# Redesigning a minibinder for a thioesterase domain-containing protein

The target is a thioesterase domain-containing protein: MNPQQMTGLEIMQAFQKGLVPAPGIAKTMGMDEVAEVEYGRVIFVATADERHSNPLGGVHGGFAATVLDSVTGCATHTVLTAGEGYGTTDLAIKMCRPMPFNKKLIAEGKVINTGKNLVISEGYLRDEDGKLYAHATATNMIIRQK

The starting minibinder is: QRIEDMTAREALREMIRVKDENELSRYERAFVERLAEQEGNEEVLQSEEFREFAERFLRSLLAAVQ

The two are predicted to dock like this:
């Protein structure tokens, strides 16, 4: 490993600190903050609003799916070296409770296994009281430049 | 000019030059482009924390193109 290259953890920490602008999906999908970043684990704050409504007046399932895809992907990023990317090859979501509008939600992504070419992670979307609204498992393929 | 003597703005401009003149990975290129969005953010540009990050990233980028 080249000692001058930045790690994925350092890059995610820069997002947390606001040194790098958040990507457009964060604004679109109500991912308000990267609250915690550590090796193999990331916490987002997210809030669903009227932009995320479905035809029946509830929060679209895509909100939880996008938030959990993002937080598990970012957790994966923290275990990568500079120059490595990743792509999600599998994302499985379980909706545990009806998703609320306009409520602060805590998304946690955790790496549970790192293989040579694959990173397995899981995600949790909870409120501040710890009530679970959705769960995810994700598989990410490590993409190496060259 | 030495990298440690650059302002944050100078480091950003140098990253853009490196991106334009070299074959970077798609991830490095995208990251430089995202960092370049901070060129209009004077508060961040004057931050010593950002300057240090920009310096480290520029060094990493230059190492990658050698």
């Amino acid at each position: 490993m080249n000692p001058q290259q930045m790690t994925g953890l350092e890059i995610m920490q820069a997002f947390q600190k606001g040194l790098v602008p958040a990507p457009g999906i964060a604004k679109t999908m109500g991912m308000d903050e990267v609250a915690e970043v550590e090796y193999g684990r990331v916490i987002f704050v997210a809030t669903a609003d009227e932009r995320h409504s479905n035809p029946l007046g509830g929060v679209h399932g895509g909100f939880a799916a996008t938030v959990l895809d993002s937080v598990t992907g970012c957790a994966t990023h923290t275990v990568l070296t500079a120059g490595e990317g990743y792509g999600t090859t599998d994302l499985a979501i379980k909706m545990c409770r009806p998703m609320p509008f306009n409520k602060k939600l805590i998304a946690e992504g955790k790496v549970i296994n790192t293989g040579k070419n694959l990173v397995i992670s899981e995600g949790y979307l909870r409120d501040e009281d710890g009530k679970l609204y959705a769960h995810a498992t994700a598989t990410n393929m490590i993409i190496r430049q060259k | 000019q030495r990298i440690e003597d650059m302002t944050a703005r100078e480091a950003l401009r140098e990253m853009i030059r490196v991106k334009d003149e070299n074959e970077l990975s798609r991830y490095e290129r995208a990251f430089v482009e995202r960092l370049a969005e901070q060129e209009g953010n004077e508060e961040v540009l004057q931050s010593e924390e950002f300057r240090e990050f920009a310096e480290r990233f520029l060094r990493s980028l230059l190492a990658a193109v050698q």

All structures and binding outcomes here are model predictions, and experiments might show something different.

## 1. Q1M

With the starting design as the template, what does Q1M do? The binder's Gln1 lies in a loop and has no lasting contact with the target.

The candidate ranks far lower, with no reliable bound structure. Contacts do not explain this, and the starting pose may simply be fragile.

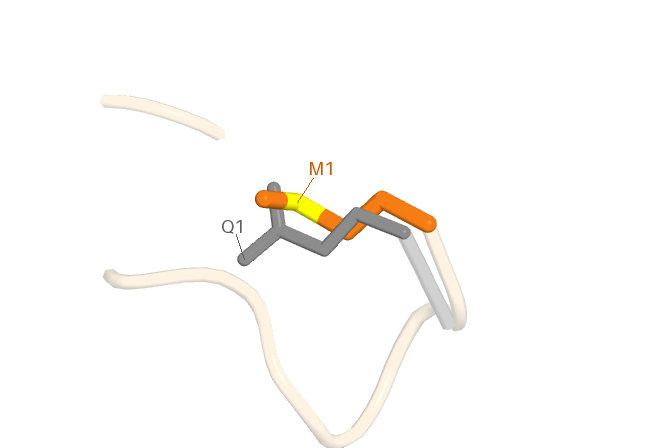
Q1M has no target residue close enough to draw; in close-ups, old side chains are gray, new ones orange and target residues blue. Here and below, any dashes link polar atoms that lie close in one sampled model; the text follows the consensus of the predictions, so the two can differ.

## 2. F31L

Can leucine stand in for Phe31? In the binder's helix 2, this ring rests on the target's Ile11, Phe15 and Val20.

Predicted binding is much weaker, and the pose becomes uncertain. Leucine is hydrophobic too, but may cover too little of this patch.

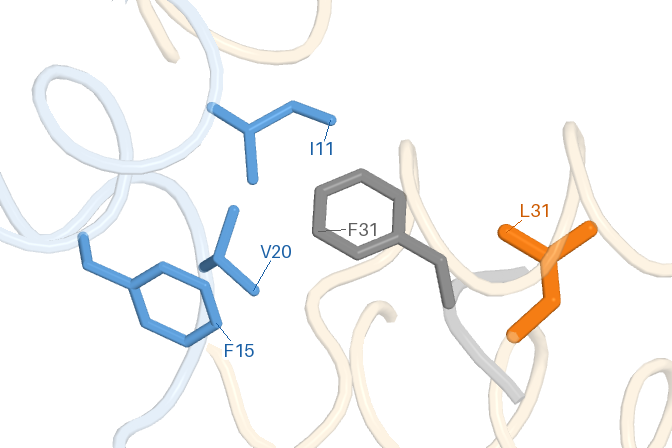
F31L beside target Ile11, Phe15 and Val20.

## 3. A63L

Ala63, in the binder's helix 4, grazes the target's Gln4. What follows from enlarging it with A63L?

The candidate falls far below the template and has no dependable pose. So faint an original contact offers little explanation.

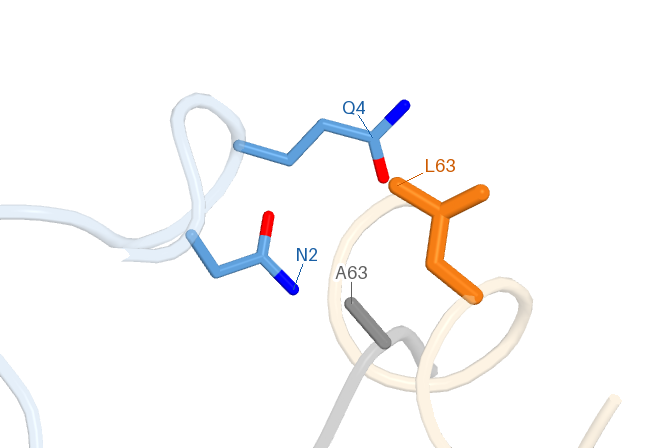
A63L near target Asn2 and Gln4.

## 4. R34Y

How does R34Y fare in helix 2, where the binder's Arg34 lies against the target's Val20, Pro21 and Pro23?

Predicted binding is greatly reduced, leaving no trustworthy complex. A flexible arginine may follow this loop better than a rigid ring can.

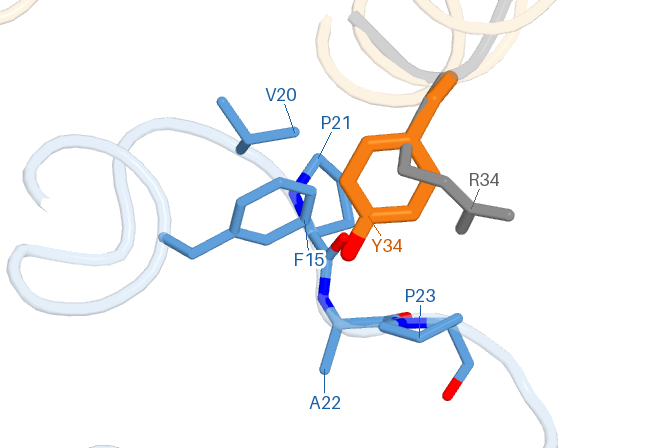
R34Y with target Phe15 and Val20 through Pro23.

## 5. Y27M, F31M and F50H

What if Y27M, F31M and F50H come together? The binder's Tyr27 touches target Gly85, Phe31 covers Ile11, Phe15 and Val20, and Phe50, in helix 4, meets Leu19.

This candidate ranks much lower and cannot be placed with confidence. Reduced hydrophobic packing is a plausible cause, though no single replacement can be blamed.

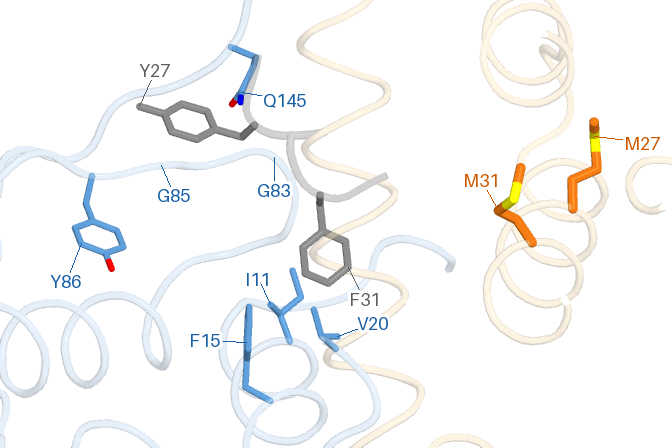
F31M and Y27M with target Ile11, Phe15, Val20 and Gly85.

## 6. E37S

The binder's Glu37, in helix 2, only brushes target Pro21. What does shortening it with E37S do?

Predicted binding weakens sharply, and no clear pose emerges. Serine favors helices less than glutamate does, but the contacts themselves supply no reason.

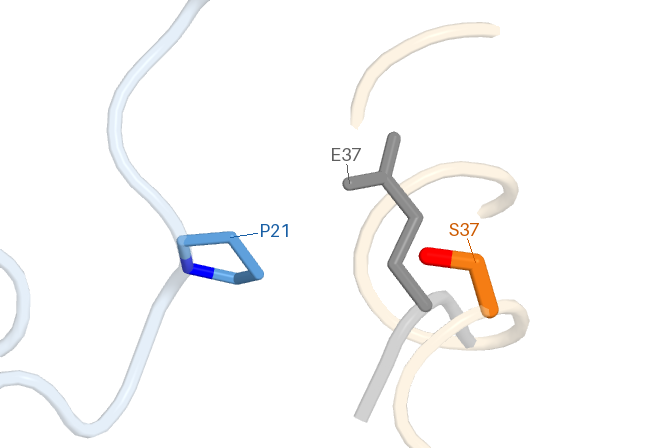
E37S beside target Pro21.

## 7. Q38S

Next along helix 2, Gln38 hydrogen-bonds to the target backbone at Gly18 and Leu19 and leans on Pro21. Can Q38S do the same job?

The ranking drops steeply, with the binding position unresolved. Serine is polar, but probably too short to reach that backbone.

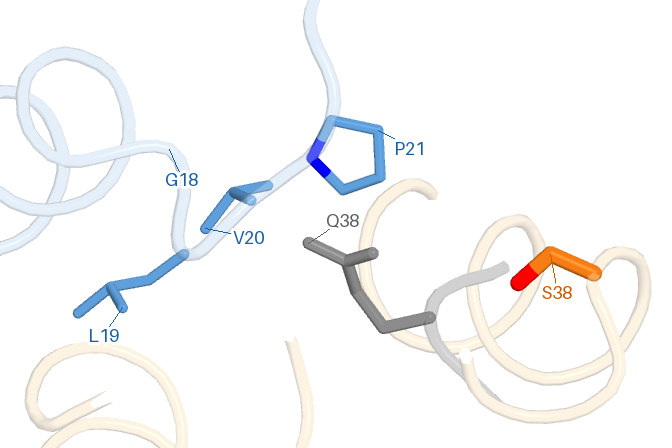
Q38S with target Gly18 through Pro21.

## 8. V44G, E49D and F57Y

What comes of combining V44G, E49D and F57Y? The binder's Val44, in helix 3, skims target Gly18. In helix 4, Glu49 forms a salt bridge with target Lys17 and touches Leu19, while Phe57 rests on Met6.

Predicted binding is far weaker, without a credible pose. Glycine could loosen the helix, or aspartate could fall short of the lysine; the effects cannot be separated.

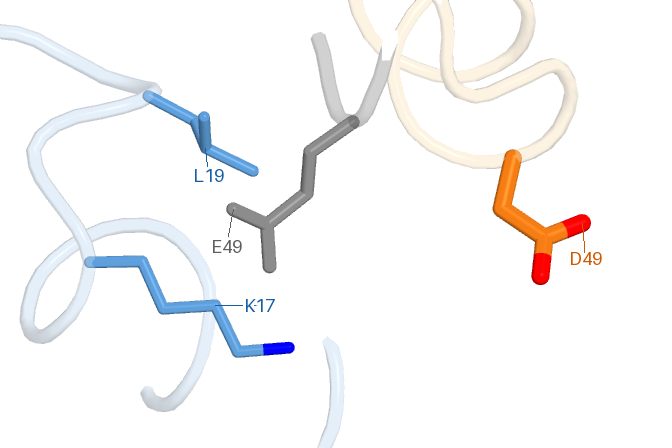
E49D beside target Lys17 and Leu19.

## 9. Y27R, F31M and F53L

How about Y27R, F31M and F53L? The binder's Tyr27 meets target Gly85, and Phe31 meets Ile11, Phe15 and Val20. Phe53, in helix 4, nestles among the target's Met6, Ala14, Leu19 and Val20.

The candidate ranks far lower, its placement uncertain. Removing these rings together may leave the hydrophobic center poorly filled.

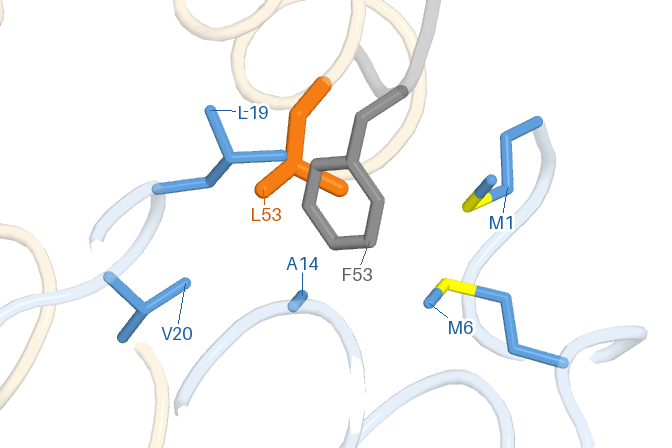
F53L among target Met6, Ala14, Leu19 and Val20.

## 10. E37R

What does reversing the charge with E37R do, where the binder's Glu37 just reaches target Pro21?

Predicted binding is heavily reduced, and no pose is convincing. Since serine fares similarly, glutamate may support the binder's own structure, a role its target contact would not reveal.

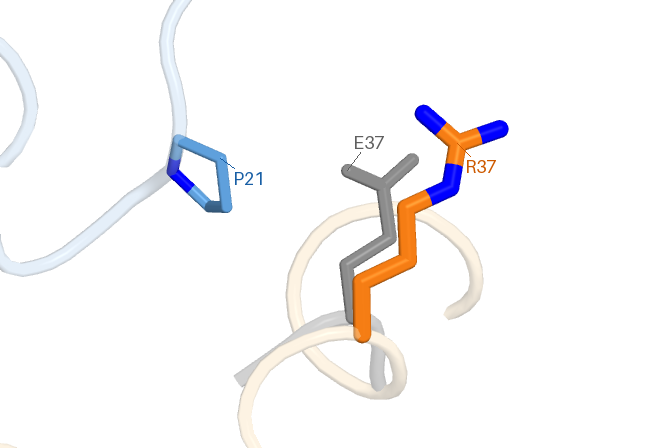
E37R near target Pro21.

## 11. R56K

In the binder's helix 4, Arg56 makes a salt bridge with target Glu10. Does R56K, which preserves the charge, make a difference?

Predicted binding is stronger, and this candidate becomes the template. Lys56 keeps the bridge and also lies against target Met6. Elsewhere, the binder's Phe53 gains contact with Ile11, Phe57 reaches Pro3, and Ser60 hydrogen-bonds to the backbone of Gln4. Lysine's slimmer tip may let the helix settle more snugly.

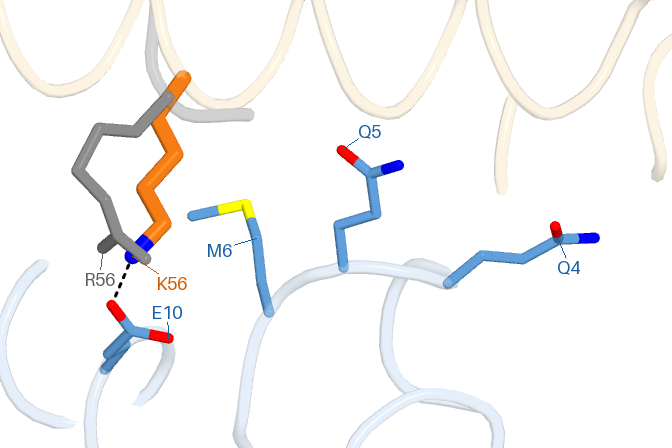
R56K with target Gln4, Gln5, Met6 and Glu10.

## 12. F31Y, R34I and E49L

How does the new template take F31Y, R34I and E49L? Its Phe31 covers target Ile11, Phe15 and Val20, Arg34 lines Phe15, Val20, Pro21 and Pro23, and Glu49 pairs with Lys17.

The candidate lands far lower, lacking a reliable pose. A hydroxyl in a hydrophobic patch, a shorter reach and a missing charge pair could each contribute.

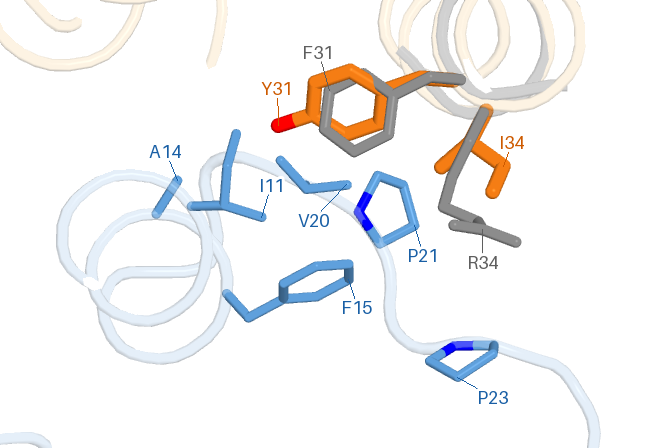
R34I and F31Y with target Ile11, Phe15, Val20, Pro21 and Pro23.

## 13. Q38F, E49D and F50I

The binder's Gln38 bonds to the target backbone at Gly18 and Leu19, Glu49 pairs with Lys17, and Phe50 touches Leu19. What happens with Q38F, E49D and F50I?

Predicted binding falls a long way, and the complex is ill defined. Phenylalanine's ring cannot supply glutamine's hydrogen bonds, though the other replacements may matter as well.

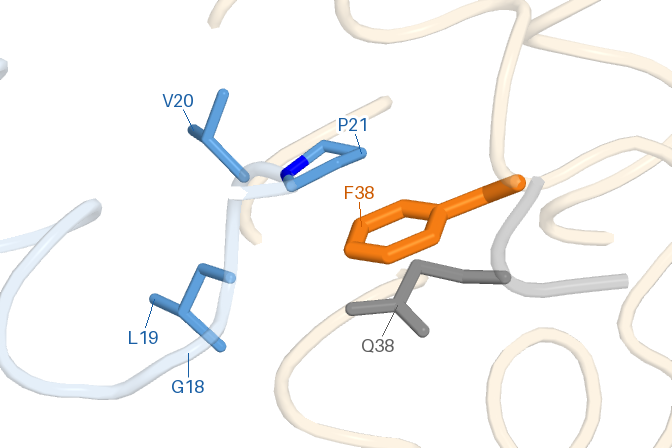
Q38F against target Gly18 through Pro21.

## 14. E37V, E49I and R59K

What do E37V, E49I and R59K bring? The binder's Glu37 grazes target Pro21, Glu49 bridges to Lys17, and Arg59, in helix 4, brushes Gln5.

The candidate ranks lower, though it retains a pose. Val37 now packs against target Pro21, and Ile49 against Lys17 and Leu19. The salt bridge is gone, Lys59 holds no steady contact, and Phe57 leaves target Pro3. The added packing apparently fails to offset the losses.

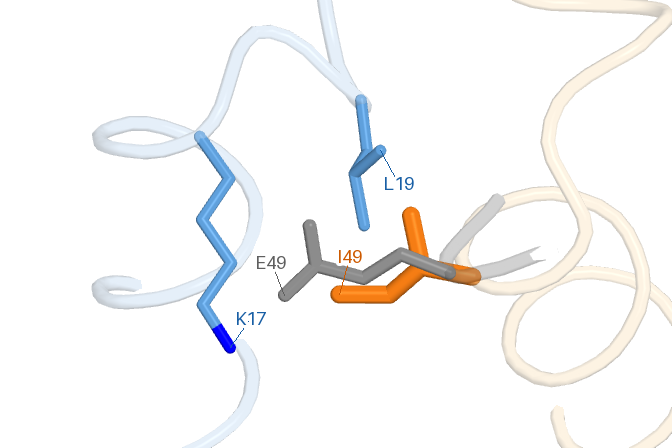
E49I beside target Lys17 and Leu19.

## 15. Q38M, V44N and A63Y

Where do Q38M, V44N and A63Y lead? The binder's Gln38 bonds to the target backbone at Gly18 and Leu19, while Val44 and Ala63 lightly touch Gly18 and Gln5, respectively.

Predicted binding is much weaker, with no settled pose. Methionine has glutamine's reach without its amide, so lost hydrogen bonds are one possible cause.

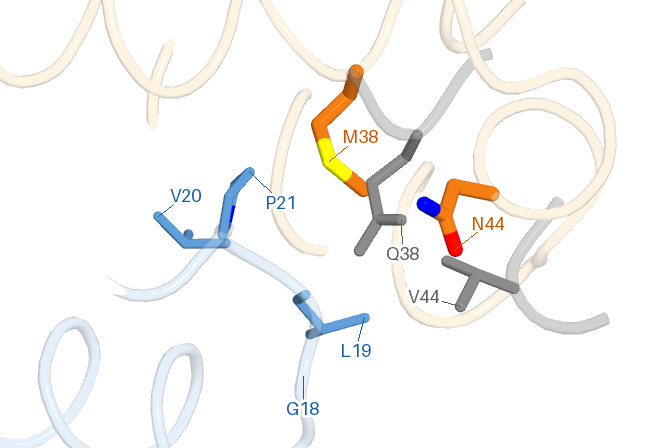
Q38M and V44N near target Gly18 through Pro21.

## 16. R26D, E28N and F57Y

The binder's Arg26 and Glu28, in helix 2, have no stable target contacts, and Phe57 rests on target Pro3 and Met6. What results from R26D, E28N and F57Y?

Predicted binding is improved, making this candidate the template. Asp26 packs against target Gln145 and hydrogen-bonds to it, including through the backbone. Asn28 skims Gly83, and Tyr57 keeps Met6 but leaves Pro3. The binder's Ser25 also reaches Gln145, while Tyr27 gives up a contact with Met1 to pack against and hydrogen-bond with His77. Ser60 loses its bond to Gln4.

New anchoring at the start of helix 2 may explain the gain, and aspartate generally suits a helix's first turn. Still, no replacement earns the credit alone, and F57Y also appears in the much lower-ranked candidate 8.

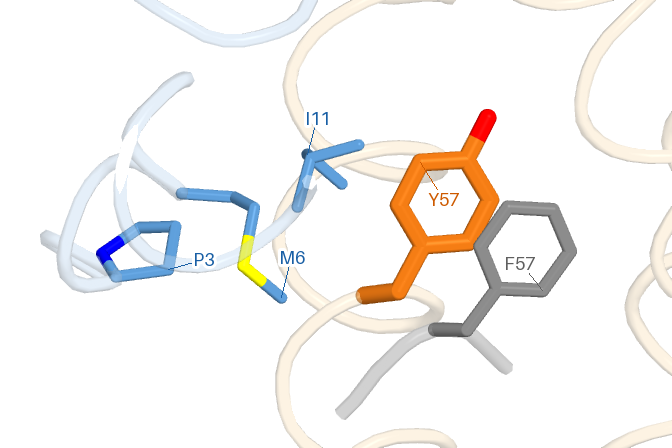
F57Y with target Pro3, Met6 and Ile11.

## 17. D26Y, R34F and F50W

Is there room for D26Y, R34F and F50W? The binder's Asp26 holds target Gln145, and Phe50 meets Leu19. Arg34 lines the Val20 loop and here hydrogen-bonds to the backbone of Ala22.

The candidate ranks far below the template, with no dependable pose. Bulky rings may crowd the interface while displacing useful polar groups.

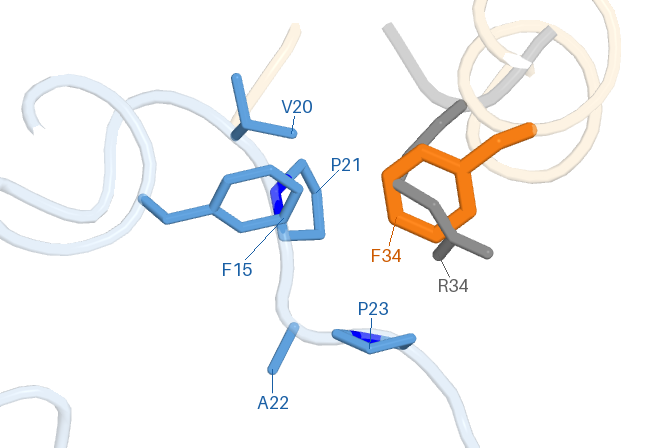
R34F with target Phe15 and Val20 through Pro23.

## 18. A63P

In this template, the binder's Ala63 has no persistent target contact. What does A63P do?

Predicted binding is sharply reduced, and the pose is uncertain. Proline may disturb helix 4, but leucine also fares badly here, so the position may simply prefer a small helix former.

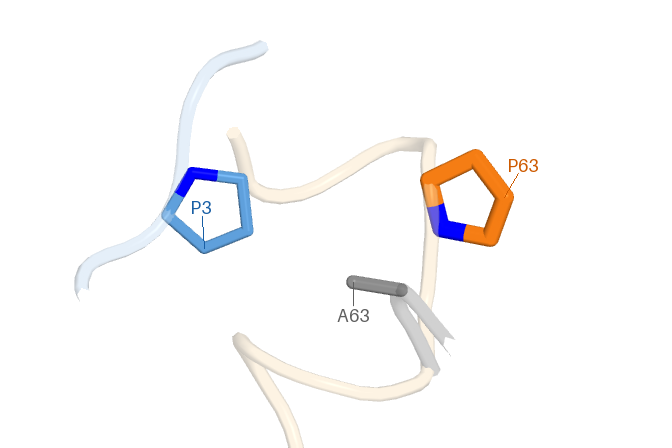
A63P near target Pro3.

## 19. D26R, K56R and Y57F

What if D26R, K56R and Y57F restore the starting residues? The binder's Asp26 bonds to target Gln145, Lys56 bridges to Glu10 and touches Gln4 and Met6, and Tyr57 rests on Met6.

This candidate ranks much lower and yields no reliable complex. Of the accepted replacements only E28N remains, so it appears insufficient by itself.

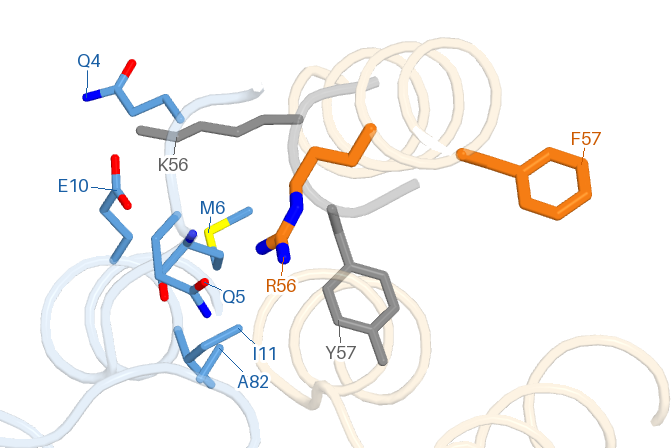
K56R and Y57F with target Gln4, Met6, Glu10 and Ile11.

## What the predictions favor

The best design is candidate 16, carrying R26D, E28N, R56K and F57Y: QRIEDMTAREALREMIRVKDENELSDYNRAFVERLAEQEGNEEVLQSEEFREFAEKYLRSLLAAVQ

It ranks far higher than the start, and its interface is predicted with confidence.

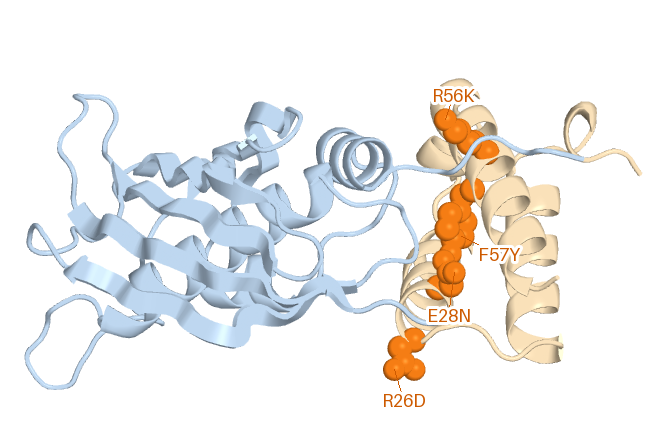
The final complex, with the target pale blue, the binder pale orange and the changed side chains as orange spheres.

The predictions favor a hydrophobic center, with binder Phe31 and Phe53 covering the target's Ile11, Ala14, Phe15, Leu19 and Val20, supported by Leu35 and Phe50. Binder Tyr57 adds packing on target Met6.

Around that center, they favor polar side chains of suitable reach. Binder Gln38 and Arg34 bond to the target's loop backbone, Glu49 pairs with Lys17, and lysine is preferred over arginine at position 56, facing Glu10. Binder Asp26 and Tyr27 extend the interface to target Gln145 and His77.

Many candidates combine replacements, and even distant changes can upset the pose, so individual preferences remain tentative. With that caution, the predictions argue against shrinking the central rings, replacing Glu37 or Ala63, and trading hydrogen bonds or salt bridges for hydrophobic bulk.